Mutations in a minibinder against a transposase IS200-like protein

The target is a transposase IS200-like domain-containing protein from Prolixibacteraceae.

Target sequence: MQEIEPLTYGRYYHIYSHGVGNRDLFRETDNYDYFLDLYDKHISPIAETYAWVLMKNHFHLLVRIRNVDECLNLTGFENLSGLKPLHQHFSNLFNAYTKAFNKYYETRGSLFERPFKRKRIHHKAYFKSIVLYIHNNPVHPVK

Starting binder sequence: QIKFQIRLKGIDDEDAPEILRILLEILEEILDKREGNEFTDELRRELERAKREWEKVDELDEEERRETLKRIKRKISEIFRRLQQ

The predicted pose of the binder on its target:
Amino acid sequence: MQEIEPLTYGRYYHIYSHGVGNRDLFRETDNYDYFLDLYDKHISPIAETYAWVLMKNHFHLLVRIRNVDECLNLTGFENLSGLKPLHQHFSNLFNAYTKAFNKYYETRGSLFERPFKRKRIHHKAYFKSIVLYIHNNPVHPVK
Amino acid sequence: QIKFQIRLKGIDDEDAPEILRILLEILEEILDKREGNEFTDELRRELERAKREWEKVDELDEEERRETLKRIKRKISEIFRRLQQ
């Protein structure tokens, strides 16, 4: 059984996926622009995006999921109960793009492989290095 | 066709090395799918140099580490830019 990394407020993620059976997600230049328009609508309110790479049959995103207060401010909800689960924002993006894609090209079925992949970006090695440096070098010898 | 945007402003210094590692991995994937020629061979050599610098980043003092990460970021950005042309 494959474990799915949960999306959590205030954390950084590498998010990626490909088309079902490696089918193309983007057939024409306008497809990329339309996906980015939907991305801004669905994802920007809940995530700050540091990088996106869109390829014909897959994509990569590097994002920070916004803190709760940021999300509430950008969506206009008064409290967390009004927000969808974080992963649902991505699913809504994928569903909206797939619906438009299938309508335009007269195709059917899922376009994005699910579940989309997400890996939390950690800096534990830096935390450990910083802590070890402070403890190990409080009186650094003069050379 | 590849479309991308990279914007590293506002990334905490603590997260930058892992973000750069992931970008290096994405570049490697892109170049692995391309036919070899003088252009892509040059980009691969630049990528390998950036990867070697990244592998040593944890061994550097704070000042040298910061400068090395800046250099890696510039190399990554340049490789992506050249792939768009």

All structures and binding outcomes described here are computational predictions, not experimental measurements.

(1) The first candidate carries I22A/I26V in the binder's first helix, where I22 rests against target H14, L62 and I121, and I26 against target V53 and H60. The predicted consequence for complex formation is a loss relative to the starting design, which is retained. No reliable binding pose emerges. Both side chains become smaller, probably leaving a largely hydrophobic surface poorly covered.

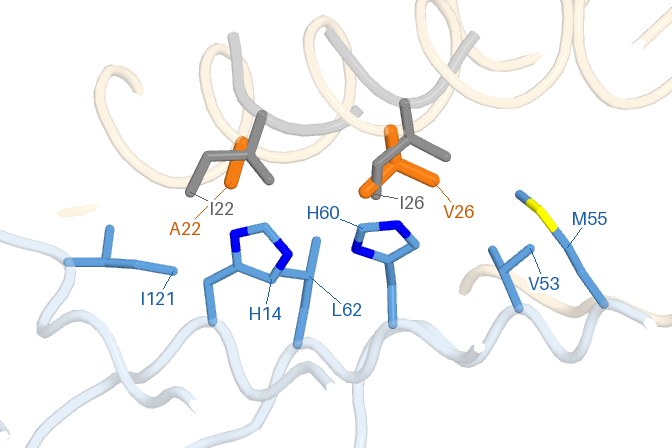
I22A/I26V with target H14, V53, M55, H60, L62 and I121; old side chains are gray, new ones orange and target residues blue. Dashes in these pictures mark polar contacts in a single prediction; the text goes by what most predictions agree on, which may be fewer bonds.

(2) The binder is altered by Q1S at its N terminus, where Q1 lies against target Y32. Its predicted grip stays about as it was, and the mutation is not kept. Binder S1 hydrogen-bonds to target Y32 through its backbone, which may offset the lost packing.

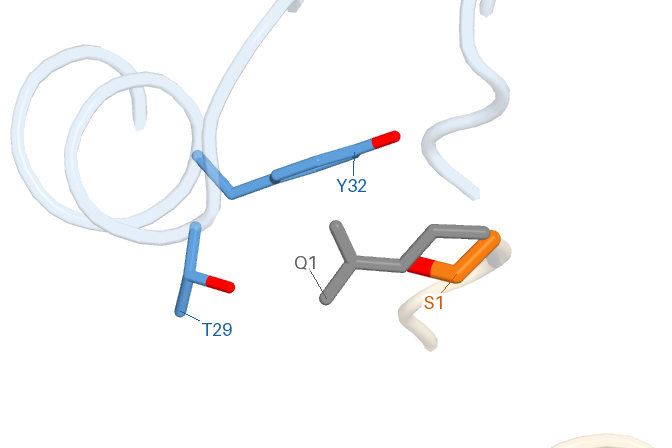
Q1S beside target T29 and Y32.

(3) E14D/V57A changes a loop residue that grazes target H123 and a second-helix residue with no persistent target contact. This candidate is predicted to perform on par with the starting design and is set aside. Neither new residue engages the target steadily, which may explain the result, although binder I6 and E29 gain contacts with target A51 and M55, respectively.

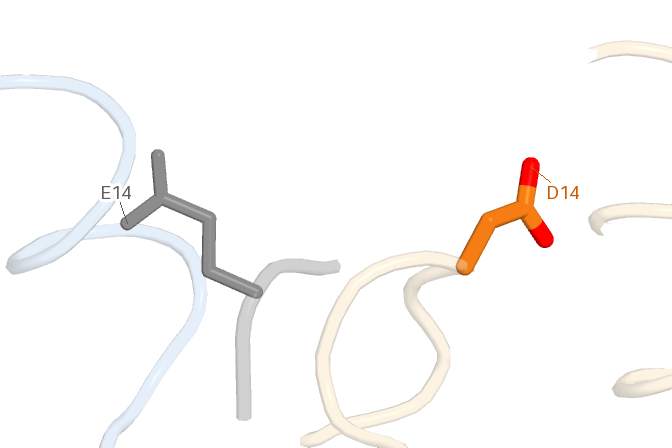
E14D, with the old binder superimposed on the new pose and no target residue near enough to draw.

(4) I6P falls in the binder's first strand, where I6 only brushes target Y50 and A51. Once it is made, the modelled interaction is severely undermined, and the starting design stands. The binder cannot be placed with confidence. Proline probably distorts the strand, whose flanking residues Q5 and R7 form backbone hydrogen bonds with target W52 and Y50.

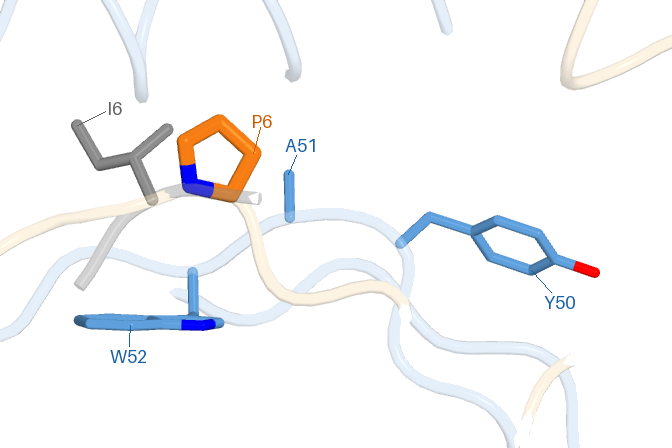
I6P with target Y50, A51 and W52.

(5) K3Q/E29S alters the strand and the first helix. Binder K3 lies against target Y32 and W52 and pairs with the backbone of target L54, while binder E29 hydrogen-bonds to target H58 and H60. The mutations appear to impair predicted binding greatly and are discarded. No dependable complex is obtained. Serine may be too short to reach the histidines, but losing the lysine could matter as well.

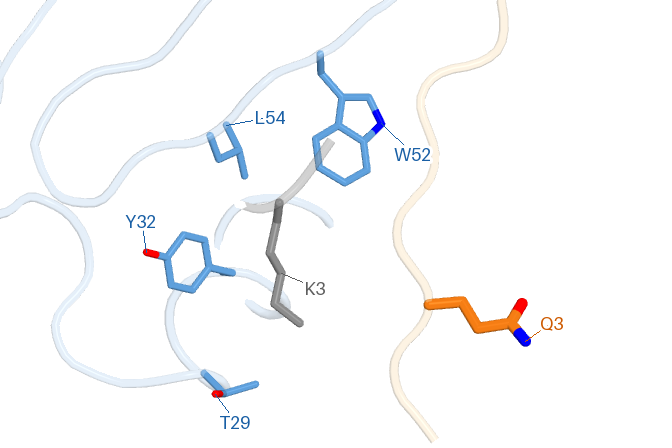
K3Q superimposed on the earlier design's pose, with target T29, Y32, W52 and L54.

(6) I6V/D58E changes the strand residue that skims target Y50 and A51 and a second-helix residue without steady target contact. The candidate is predicted to outbind the starting design and becomes the best design so far. The pose shifts, binder V6 settles against target A51, and binder E29 and K33 replace I30 against target M55. Valine suits strands and may fit more neatly here, though neither mutation is tested alone.

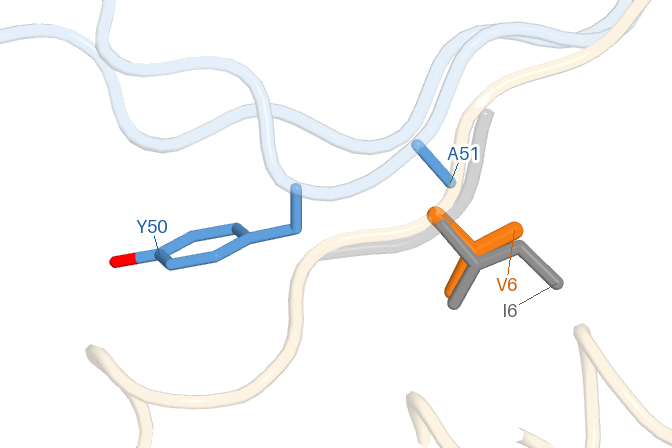
I6V with target Y50 and A51.

(7) Q1Y replaces a glutamine that now hydrogen-bonds to target T29 and meets target Y32 through packing and a backbone hydrogen bond. The computed effect on complex formation is negligible, so Q1 stays. In a shifted pose, the tyrosine lies against both residues and keeps the backbone bond. Binder K3 gains contact with target L36 while binder D15 loses its packing against target H123, changes that may cancel.

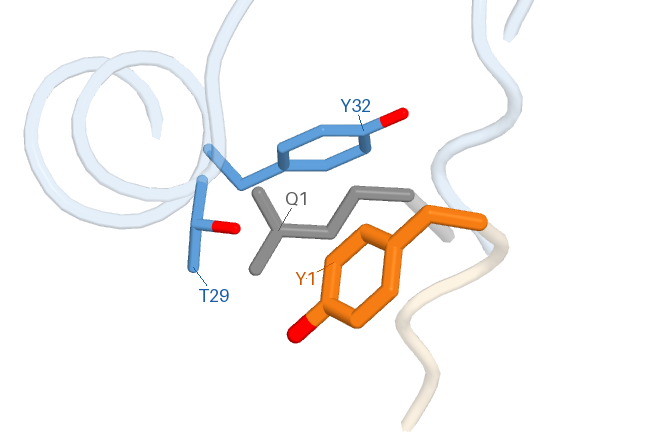
Q1Y beside target T29 and Y32.

(8) The binder is altered by Q1S/I19M, replacing the terminal glutamine at target T29 and Y32 and a first-helix isoleucine at target I121. Its predicted grip tightens, and both mutations are carried forward. As the pose shifts, binder M19 reaches target L62 as well as I121, S1 keeps the backbone bond to target Y32, and binder D15 gains packing with target Y12. Since Q1S alone makes little difference in candidate 2, the longer, flexible methionine is the likelier contributor.

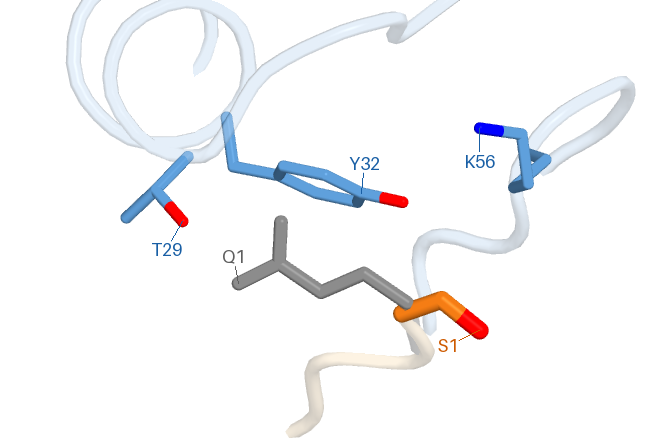
Q1S with target T29, Y32 and K56.

(9) In Q5L/E29F, the outgoing Q5 packs against target W52 and pairs with its backbone, while E29 touches target M55 and hydrogen-bonds to target H58 and H60. This candidate is predicted to perform far worse than the best design so far and is dropped. Its pose is uncertain. Phenylalanine cannot reproduce the glutamate's hydrogen bonds, a plausible cost that cannot be separated from that of Q5L.

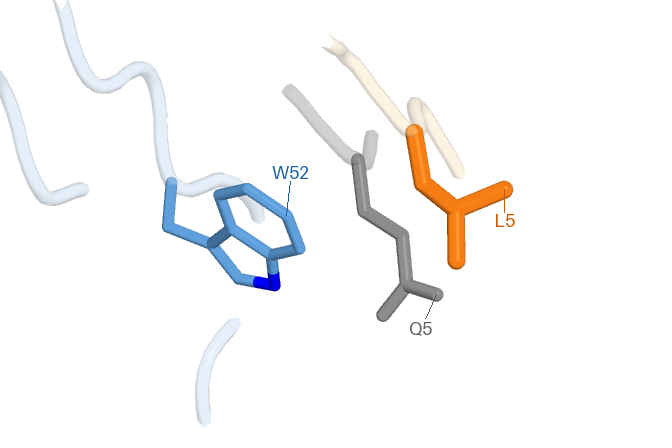
Q5L superimposed on the earlier design's pose, with target W52.

(10) R7N changes a strand residue whose backbone pairs with that of target Y50. Once it is made, the modelled interaction is strengthened, and the mutation is kept. Binder N7 makes the same bond, while binder D15 and M19 lose their packing with target Y12 and L62, respectively. The contacts do not explain the gain.

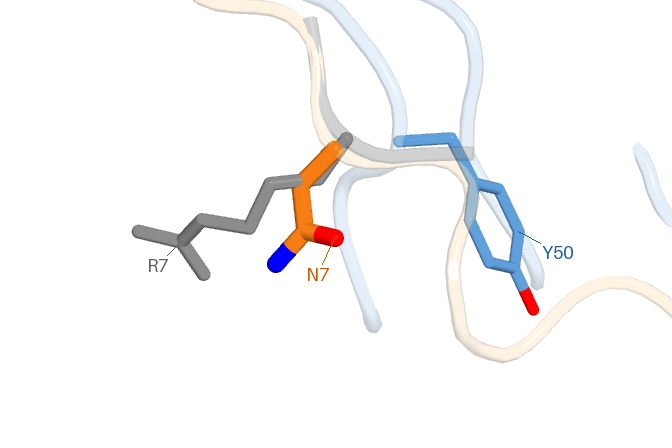
R7N beside target Y50.

(11) The next candidate carries I2M/L8A/R21D/I26K. Binder I2 rests on target M55, L8 grazes target Y50, R21 lies near the like charge of target K119, and I26 covers target V53 and H60. The set appears to impair predicted binding severely and is not kept. No trustworthy pose results. Placing a charged lysine in the hydrophobic site of I26 may outweigh any relief of repulsion by R21D, but the individual effects are unresolved.

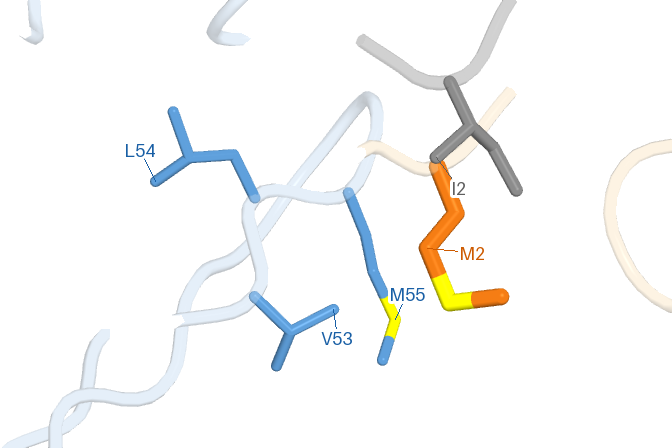
I2M with target V53, L54 and M55.

(12) V6D/E18Q replaces the valine at target A51 and a first-helix glutamate that touches target I121 and hydrogen-bonds to the backbone of target H122. The candidate is predicted to underperform the best design so far by a wide margin and is rejected. Binder D6 and Q18 still touch target A51 and I121, respectively, but the pose shifts and binder E29 loses target M55, H58 and H60, despite gains elsewhere. Aspartate, charged and poorly suited to strands, may be unfavorable beside the nonpolar alanine.

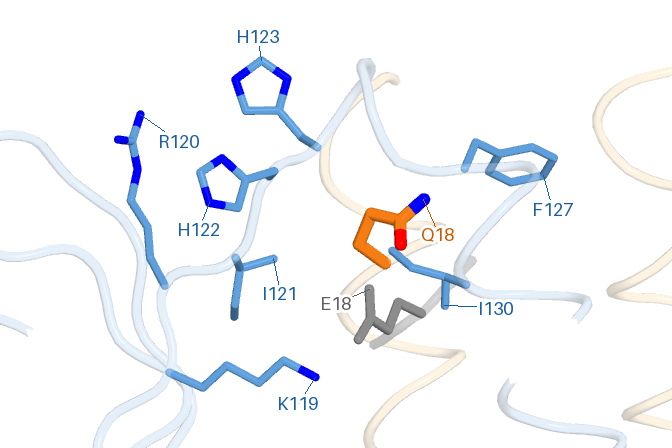
E18Q with target K119, R120, I121, H122, H123, F127 and I130.

(13) Q5S/E14D/D15I/E18Q spans the strand, a loop and the first helix. Beforehand, binder Q5 pairs with target W52, E14 brushes target K124, D15 touches target H123, and E18 engages target I121 and H122. The predicted consequence for complex formation is a gain, and all four mutations are carried forward. Binder S5 preserves the pairing, D14 and Q18 meet target H123, and I15 rests on target Y12. Binder L8, I11 and M19 gain packing with target Y50, Y12 and L62, respectively, while binder V6, I26 and E29 lose some. Better hydrophobic coverage around target Y12 may be responsible, though no single mutation can be credited. The presence of E18Q here suggests that V6D is the liability in candidate 12.

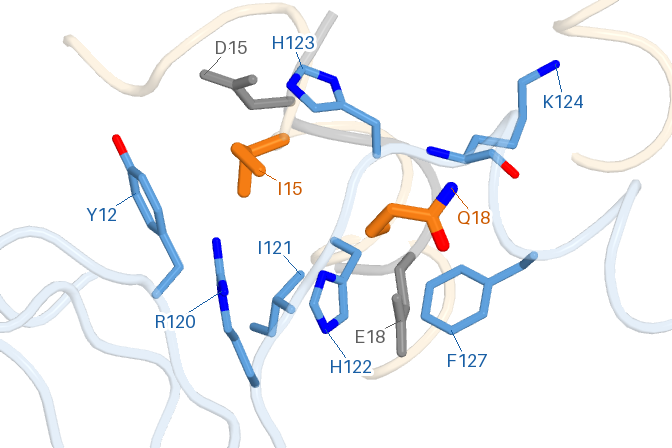
D15I/E18Q with target Y12, R120, I121, H122, H123, K124 and F127.

(14) The binder is altered by K3S/I11M/Q18T/I26R. Its K3 now forms a salt bridge with target D33 besides engaging target Y32, W52 and L54; I11 touches target Y12 and Y50, Q18 target I121 and H123, and I26 target H60. The predicted grip loosens greatly, and the set is discarded. Binder S3 keeps the backbone pairing but loses target D33 and W52, M11 loses target Y12, and T18 loses target H123. These losses may be compounded by the charge of binder R26, which lies against target V53 and H60.

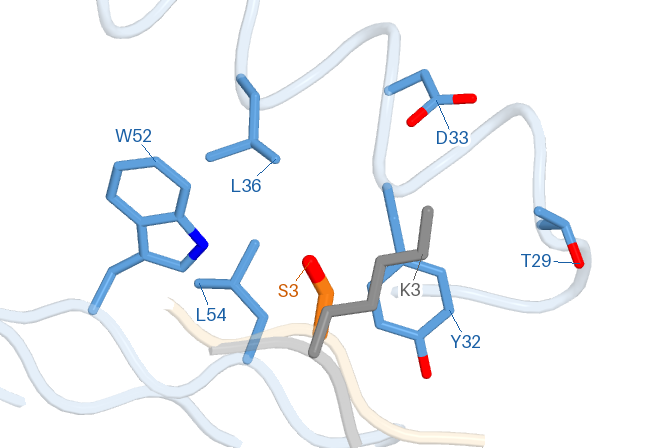
K3S with target T29, Y32, D33, L36, W52 and L54.

(15) S1N/L8N changes two loop residues: S1, backbone-bonded to target Y32, and L8, which leans on target Y50. This candidate is predicted to perform far worse than the best design so far and is dropped. No binding mode is established. Position 1 accommodates glutamine, serine and tyrosine, so losing the hydrophobic leucine is the more plausible cause, although it is not isolated.

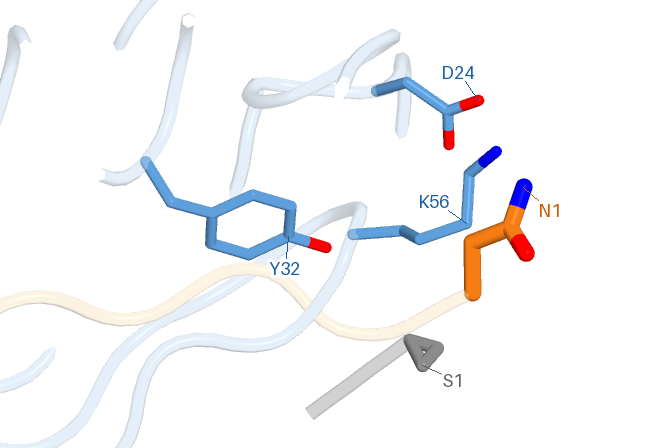
S1N superimposed on the earlier design's pose, with target D24, Y32 and K56.

(16) K3L/F4E/E29V/E58L replaces the lysine bridged to target D33, the phenylalanine on target V53, the glutamate hydrogen-bonded to target H60, and the glutamate now bridged to target K128. Once these mutations are made, the modelled interaction is severely undermined, and none is kept. The binder finds no reliable placement. Removing the polar pairings and bringing a charge to a hydrophobic contact could both contribute.

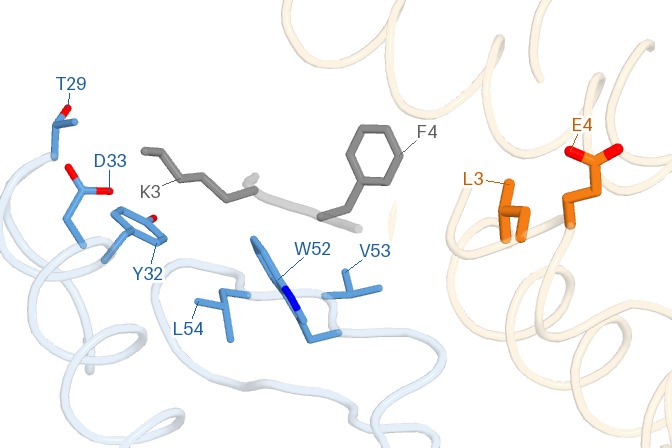
K3L/F4E superimposed on the earlier design's pose, with target T29, Y32, D33, W52, V53 and L54.

(17) M19Y replaces a methionine now nestled among target Y12, Y50, L62 and I121. It appears to have essentially no effect on predicted binding, and M19 is retained. The tyrosine keeps those contacts, adds target Y13, and hydrogen-bonds to the backbones of target Y13 and V63. The site seems to have room for a ring, but the cost of removing water from the hydroxyl may offset the new bonds.

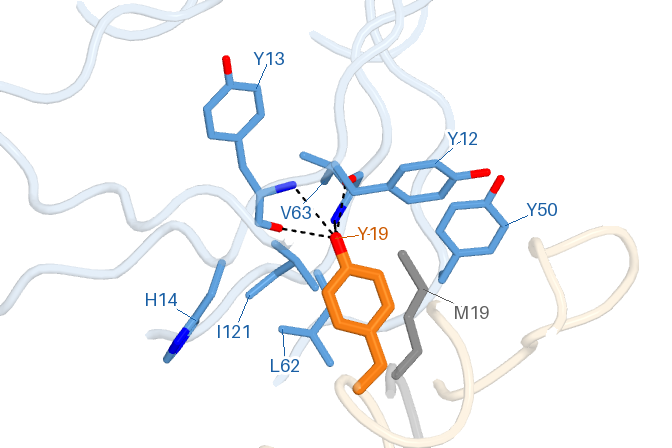
M19Y with target Y12, Y13, H14, Y50, L62, V63 and I121.

The best design overall is candidate 13, which carries Q1S/Q5S/I6V/R7N/E14D/D15I/E18Q/I19M/D58E. It is predicted to bind far better than the starting design, and its interface is modelled with confidence.

Final binder sequence: SIKFSVNLKGIDDDIAPQMLRILLEILEEILDKREGNEFTDELRRELERAKREWEKVEELDEEERRETLKRIKRKISEIFRRLQQ

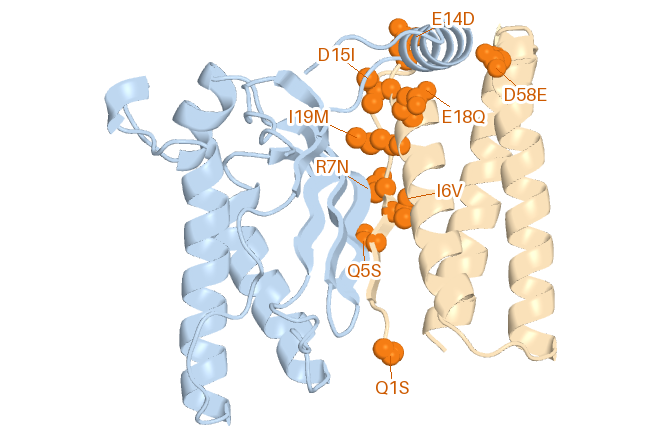
The final complex, with the target pale blue, the binder pale orange and side chains that differ from the start as orange spheres.

The predictions favor a binder strand whose positions 3, 5 and 7 pair with the backbones of target L54, W52 and Y50. Lysine suits position 3, where it reaches target Y32, D33 and W52. Small polar residues suffice at 5 and 7, with asparagine preferred to arginine at 7. Phenylalanine at 4 and valine at 6 complete the strand, while position 1 is comparatively permissive.

They also favor hydrophobic side chains beside this strand: binder L8, I11 and I15 around target Y12 and Y50; binder M19, I22 and L23 around target L62 and I121, with tyrosine comparable at 19; binder I26 at target H60; binder F4 and F80 at target V53; and binder I2 and I30 at target M55. Glutamates at binder positions 29 and 58 provide polar partners for target H60 and K128.

The clearest thing to avoid is proline at binder position 6. On the evidence of combined mutations only, the predictions also disfavor charge at 4, 6 or 26, smaller side chains at 22 and 26, and replacement of binder K3, L8 or E29.